Nanobody design against a bacterial MmcQ/YjbR family DNA-binding protein

Target sequence: MNLAQLRNYFTTKAGSFEDFPFDETTMVIKIQNKMFALIALEKDPLEISLKCDPYLAESFRTQYKAVSAGYHLNKRHWNSIVLDGSIPNKVVLEMIDHSYQLVFDKLTKKNKAEIEKLIEE

Starting nanobody, numbered sequentially rather than by an antibody scheme: QVQLQESGGGTVQPGGSLKLSCSAAPELFESLRSAGWFRQAPGQEREFVAGIFITIGVAYYADSVKGRFTISRDNAMNAVYLQMNSVKAEDTAVYYCAASERGLRINDRGRYAYWGQGTQVTVSS

Predicted structure:
Amino acid sequence: MNLAQLRNYFTTKAGSFEDFPFDETTMVIKIQNKMFALIALEKDPLEISLKCDPYLAESFRTQYKAVSAGYHLNKRHWNSIVLDGSIPNKVVLEMIDHSYQLVFDKLTKKNKAEIEKLIEE
Amino acid sequence: QVQLQESGGGTVQPGGSLKLSCSAAPELFESLRSAGWFRQAPGQEREFVAGIFITIGVAYYADSVKGRFTISRDNAMNAVYLQMNSVKAEDTAVYYCAASERGLRINDRGRYAYWGQGTQVTVSS
């Protein structure tokens, strides 16, 4: 999975946008003011960091060698995934879906409603 | 043409158990990314019960059913299940299976492309 495929997939996540809050080489995907994905643009293979339920995060690290604790993030709630092809694309996309779900669920009711207007039919 | 088929509905005593099934043709099921169960009691809006990201098997539940209901999938049977335990009168409703080929926010009713026709669950003493 390459950067173009990732950026295209993020367009399907309502309310998401790209930002560079830390440096020029870490692309952060946010909804409102909350991060749900970080992409290390200088790494080859690409590395993406995603929020994850703490128990599920440990399970993924055991199941996939390409998954490790979040490097610059809360290690209980974030995984880093090396996109070296060892993890099926469908699994990576659902890890993204999970991260989006967790972050969305923690938004205020007002902010959820703003994003839900964008999710029209 | 019904693309999701629910089964397993019926009458159950309070505190009892019931297992609902939702099946699809193999080609459709293999393409699915998310599935969920919704329910509708008379005079109410259809509400989220449980959902699952099918490939990674991650489940989500409405607060009213947490600890009592379990959603699961069986790729060999091309099916998603809802195990209902410790049922209450408030669980009486028509239960609908829903699914999508996209990674939706799991409790977003309006984003599911496929729906079953519904199966009645009645909790009565």

All structures here are models, and the changes in binding are estimates that have not been tested by experiment.

The first step makes T55R+L104Y in the nanobody, and computed binding goes down sharply. In CDR2, Thr55 lies against target Lys90 and Glu94, hydrogen-bonding to Glu94 through both side chain and backbone, while Leu104 in CDR3 only grazes target Gln101. The variant cannot be placed reliably. Arginine may be too long for the threonine's spot, but either swap could be responsible.

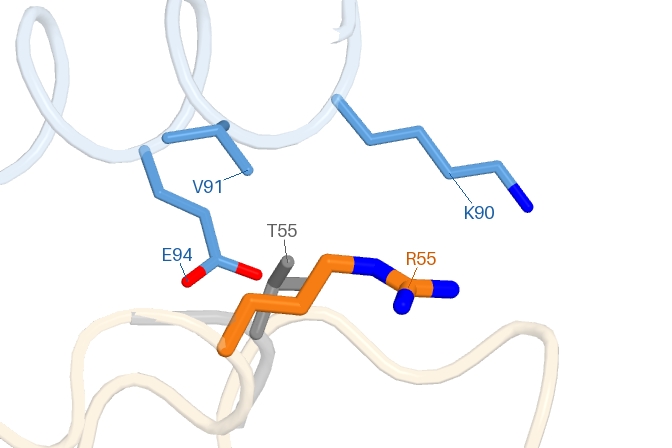
T55R near target Lys90, Val91 and Glu94, with the old side chain gray, the new one orange and target residues blue. The close-ups each come from a single predicted structure, whose polar contacts are dashed; the text counts only contacts that most of the models share.

With F53K+T55H, computed binding again goes far down, and no dependable binding mode emerges. Phe53 in CDR2 normally rests on target Asp97 and His98. Lysine might pair with the aspartate but lacks the flat ring, and histidine may not reproduce the hydrogen bonding of Thr55.

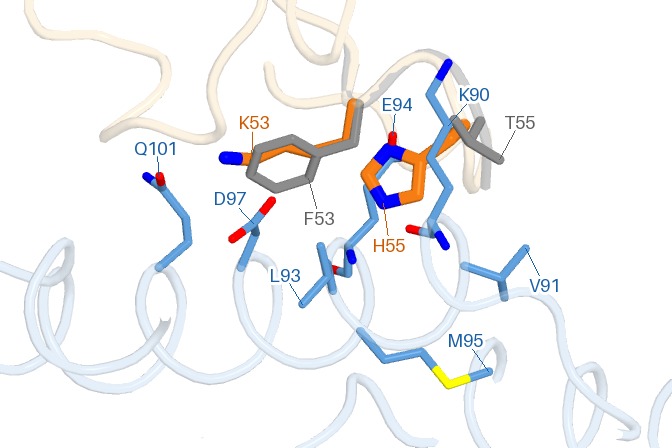
F53K+T55H laid onto the earlier pose, near target Lys90, Glu94 and Asp97.

F53V+G103S sends computed binding steeply down. Valine offers less surface than Phe53, and serine adds a side chain where the backbone of CDR3 Gly103 hydrogen-bonds to target Lys13. The modelled placement is too uncertain to show which matters.

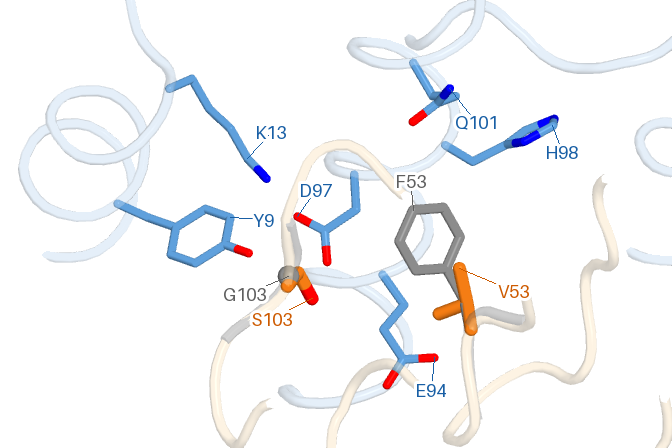
F53V+G103S laid onto the earlier pose, near target Lys13, Asp97 and His98.

R105L comes next, and computed binding goes down by a wide margin. Arg105 in CDR3 touches target Phe104 and forms a salt bridge with target Glu116. Leucine keeps Phe104 and adds target Tyr100 but gives up the bridge, so its extra hydrophobic contact apparently does not cover the loss.

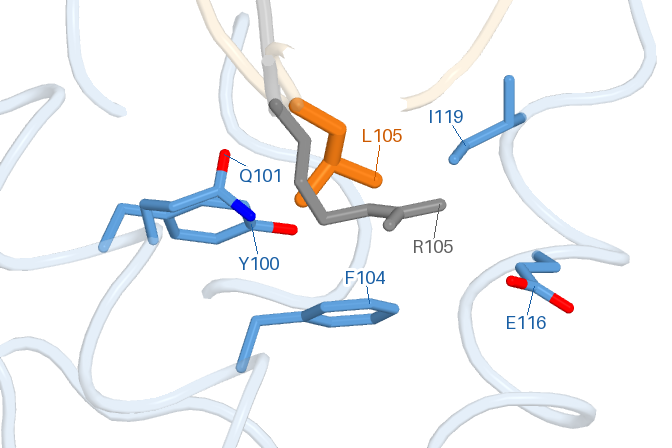
R105L among target Tyr100, Phe104 and Glu116.

Under Y60S+R111I, computed binding goes a long way down. Tyr60 in CDR2 hydrogen-bonds to target His98 and leans on Gln101, while Arg111 in CDR3 meets target Ile119. Serine is probably too short to stand in for tyrosine, though the variant yields no trustworthy complex in which to check.

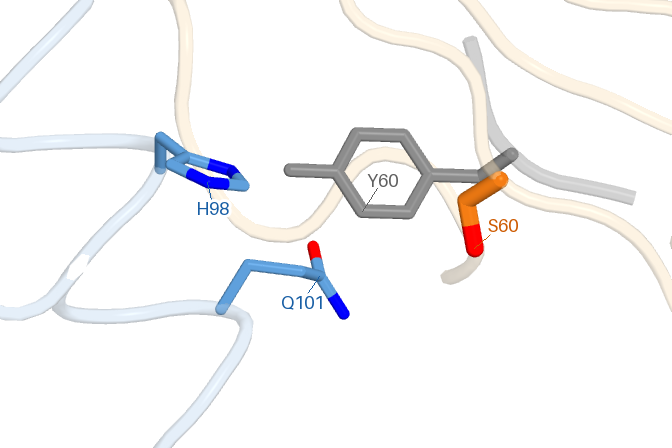
Y60S beside target His98 and Gln101.

For I56N+Y60W, computed binding also goes down heavily, with the nanobody's position unresolved. Ile56 in CDR2 sits against target Phe60 and Val91, and its backbone bonds to target Glu94. Polar asparagine would be a poor match for that greasy patch, and tryptophan is bulkier than Tyr60 and lacks its hydroxyl.

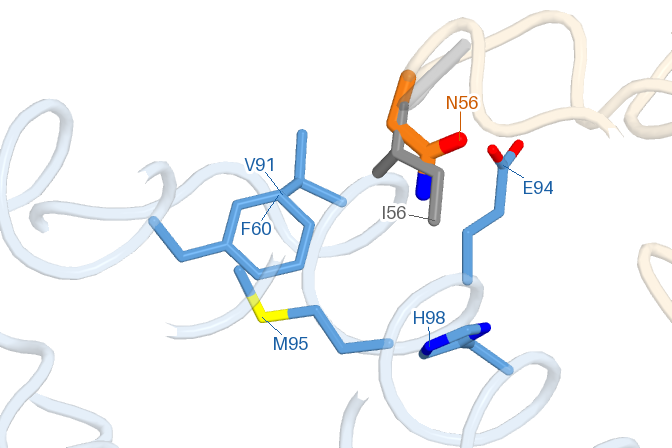
I56N laid onto the earlier pose, near target Phe60, Val91 and Glu94.

The step F53I+I106L takes computed binding far down. Ile106 in CDR3 touches target Gln101 and bonds to it through the backbone. Both swaps stay hydrophobic, yet the model finds no convincing arrangement, which suggests that shape matters at one or both positions.

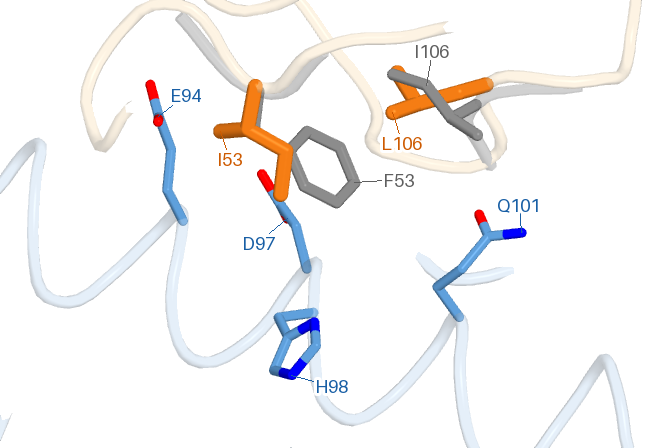
F53I+I106L laid onto the earlier pose, near target Asp97, His98 and Gln101.

With R105I+R111Q, computed binding goes up, and this becomes the best design so far. Ile105 trades the salt bridge for contact with target Tyr100 and Ile119 while keeping Phe104, and Gln111 still touches Ile119. Leucine at 105 also lacks the bridge, so the difference may lie in isoleucine's branching, in Gln111, or in both. Elsewhere, Gly103 loses its bond to target Lys13, and nanobody Asp108 now sits close to the like-charged target Glu116.

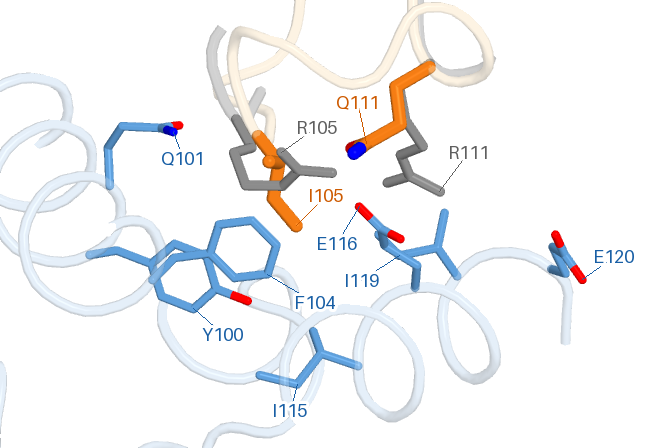
R105I+R111Q near target Tyr100, Phe104, Glu116 and Ile119.

D108L is added to that design, and computed binding goes up again. Where the CDR3 aspartate faced target Glu116 with a matching negative charge, leucine simply lies against it. Relief of that repulsion is the likely reason, and the swap is carried forward.

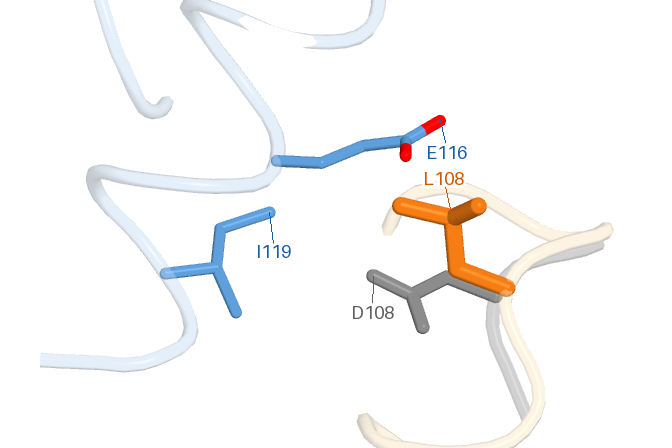
D108L beside target Glu116 and Ile119.

F53E+G103R brings computed binding down a great deal. Arg103 forms salt bridges with target Glu94 and Asp97, but Glu53 loses the ring's contacts and puts a negative charge near Glu94. Nanobody Arg33 in CDR1 loses its own salt bridge to Glu94 and its hydrogen bond to target Tyr9, and the backbone of nanobody Glu30 lets go of target Lys90. The new arginine may be competing with Arg33 for the same acids.

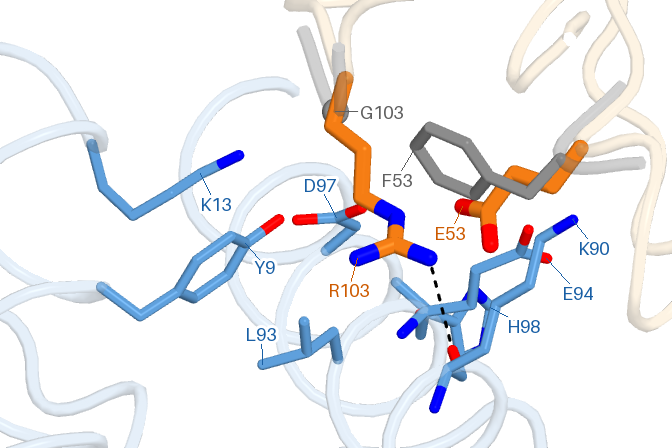
F53E+G103R near target Tyr9, Glu94, Asp97 and His98.

After I54A+V58Q in CDR2, computed binding goes down. Position 54 only brushes target Glu94 either way, and Gln58 touches target Leu56 and His98 as valine does. Nearby, Phe53 slips off target Gln101 and Thr55 off target Lys90. The loop may have shifted, but the contacts give no clear explanation.

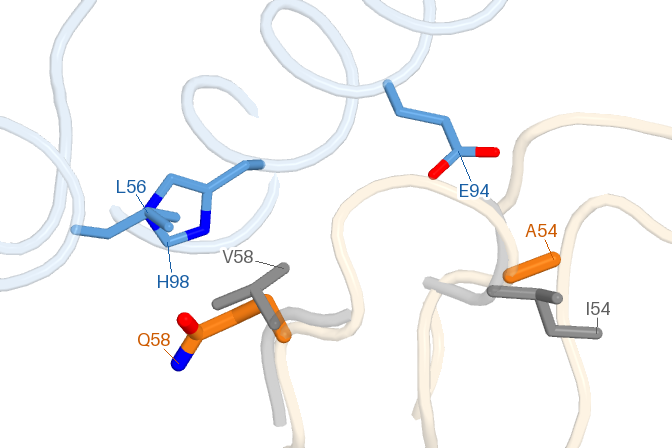
I54A+V58Q near target Leu56, Glu94 and His98.

Computed binding goes down sharply with R33K+T55A. Arg33 bridges target Glu94 and Asp97 and hydrogen-bonds to target Tyr9, whereas lysine hardly reaches them, suggesting that positive charge alone is not enough. Ala55 keeps the backbone bond to Glu94 but has no hydroxyl for the side-chain bond. New backbone bonds, from nanobody Leu32 to target Lys90 and nanobody Ile54 to Glu94, do not appear to compensate.

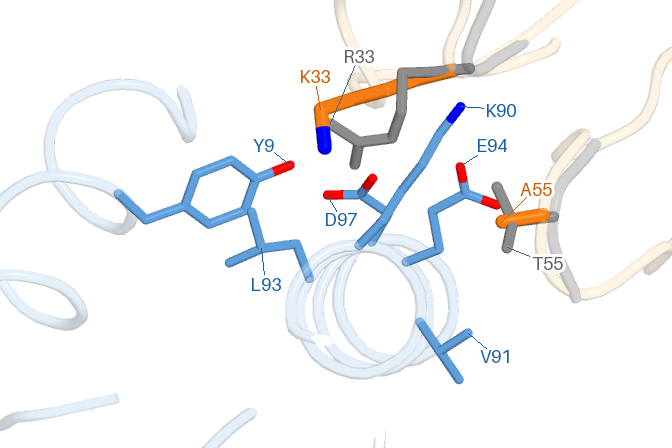
R33K+T55A near target Tyr9, Lys90, Glu94 and Asp97.

The next step is L28P+L104V, and computed binding goes up, making it the best design so far. Position 28 in CDR1 has no lasting target contact before or after, and Val104 just skims target Gln101. Gly103 regains its bond to target Lys13, while Phe53 loses touch with Gln101. The benefit may come indirectly from loop shape, and neither swap can be credited alone.

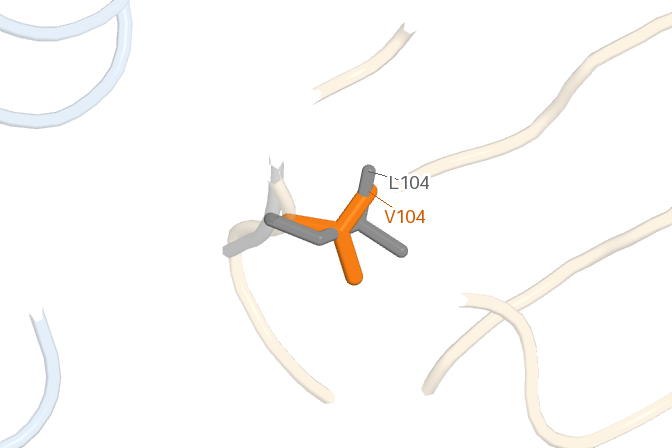
L104V, with no target residue close enough to be drawn.

On that design, G103L+I105S drives computed binding far down and leaves the docking uncertain. Leucine adds bulk where Gly103 bonds to target Lys13. Small, polar serine is unlikely to cover target Tyr100 and Phe104 as Ile105 does.

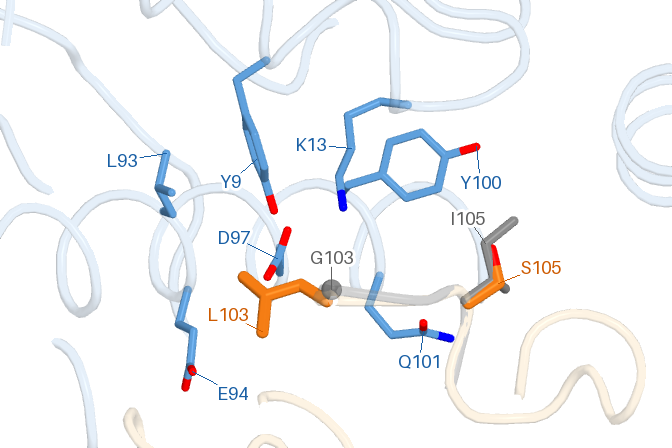
G103L+I105S laid onto the earlier pose, near target Lys13, Asp97 and Tyr100.

With L108S+Q111R, computed binding goes down steeply, and no credible complex is modelled. Leu108 and Gln111 rest on target Glu116 and Ile119, respectively. Serine shrinks the first contact, and arginine restores the starting residue at the second, but their effects cannot be separated.

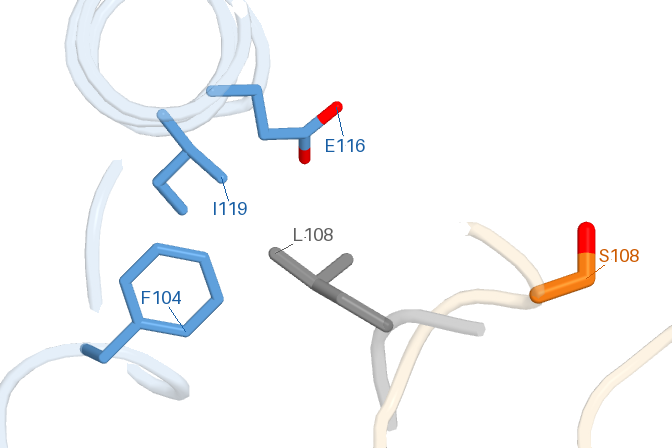
L108S laid onto the earlier pose, near target Phe104, Glu116 and Ile119.

For R102K+G103L in CDR3, computed binding goes down. Lys102 loses the arginine's faint contact with target Thr12, and Leu103 exchanges the bond to target Lys13 for contact with target Leu93, Glu94 and Asp97. Nanobody Arg33 loses its bond to target Tyr9 and moves near the positive charge of target Lys90, though it bonds to that residue's backbone. Nanobody Glu30 also releases Lys90. As with Arg103, a side chain here seems to disturb CDR1.

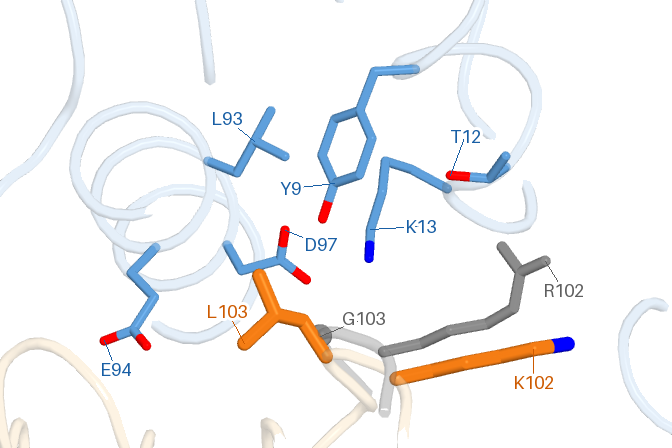
R102K+G103L near target Thr12, Lys13, Glu94 and Asp97.

The best design overall carries L28P+L104V+R105I+D108L+R111Q. Its computed binding is far above that of the start, and its interface is predicted with confidence.

Final sequence: QVQLQESGGGTVQPGGSLKLSCSAAPEPFESLRSAGWFRQAPGQEREFVAGIFITIGVAYYADSVKGRFTISRDNAMNAVYLQMNSVKAEDTAVYYCAASERGVIINLRGQYAYWGQGTQVTVSS

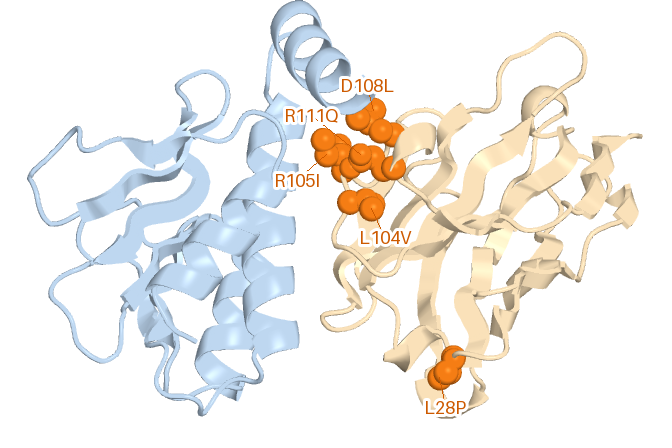
The whole final complex, with the target pale blue, the nanobody pale orange and side chains that differ from the start as orange spheres.

The predictions favor a binder built around the target helix running from Lys90 to Phe104. On the nanobody, that means arginine at 33 for target Glu94, Asp97 and Tyr9, and threonine at 55 for Glu94. It also means an aromatic ring at 53 over target Asp97 and His98, hydrophobic Ile56 against target Phe60 and Val91, and Tyr60 bonded to His98. Most of this rests on paired swaps, so the individual contributions are inferred.

In CDR3, the models favor glycine at 103, with Ile106 and Asn107 bonded to target Gln101. They prefer isoleucine at 105 on target Tyr100 and Phe104, together with glutamine at 111 on target Ile119, and leucine at 108 beside target Glu116. They argue against negative charge next to target Glu94 or Glu116, side chains at 103 that may crowd Arg33, and small polar residues in place of the hydrophobic contacts.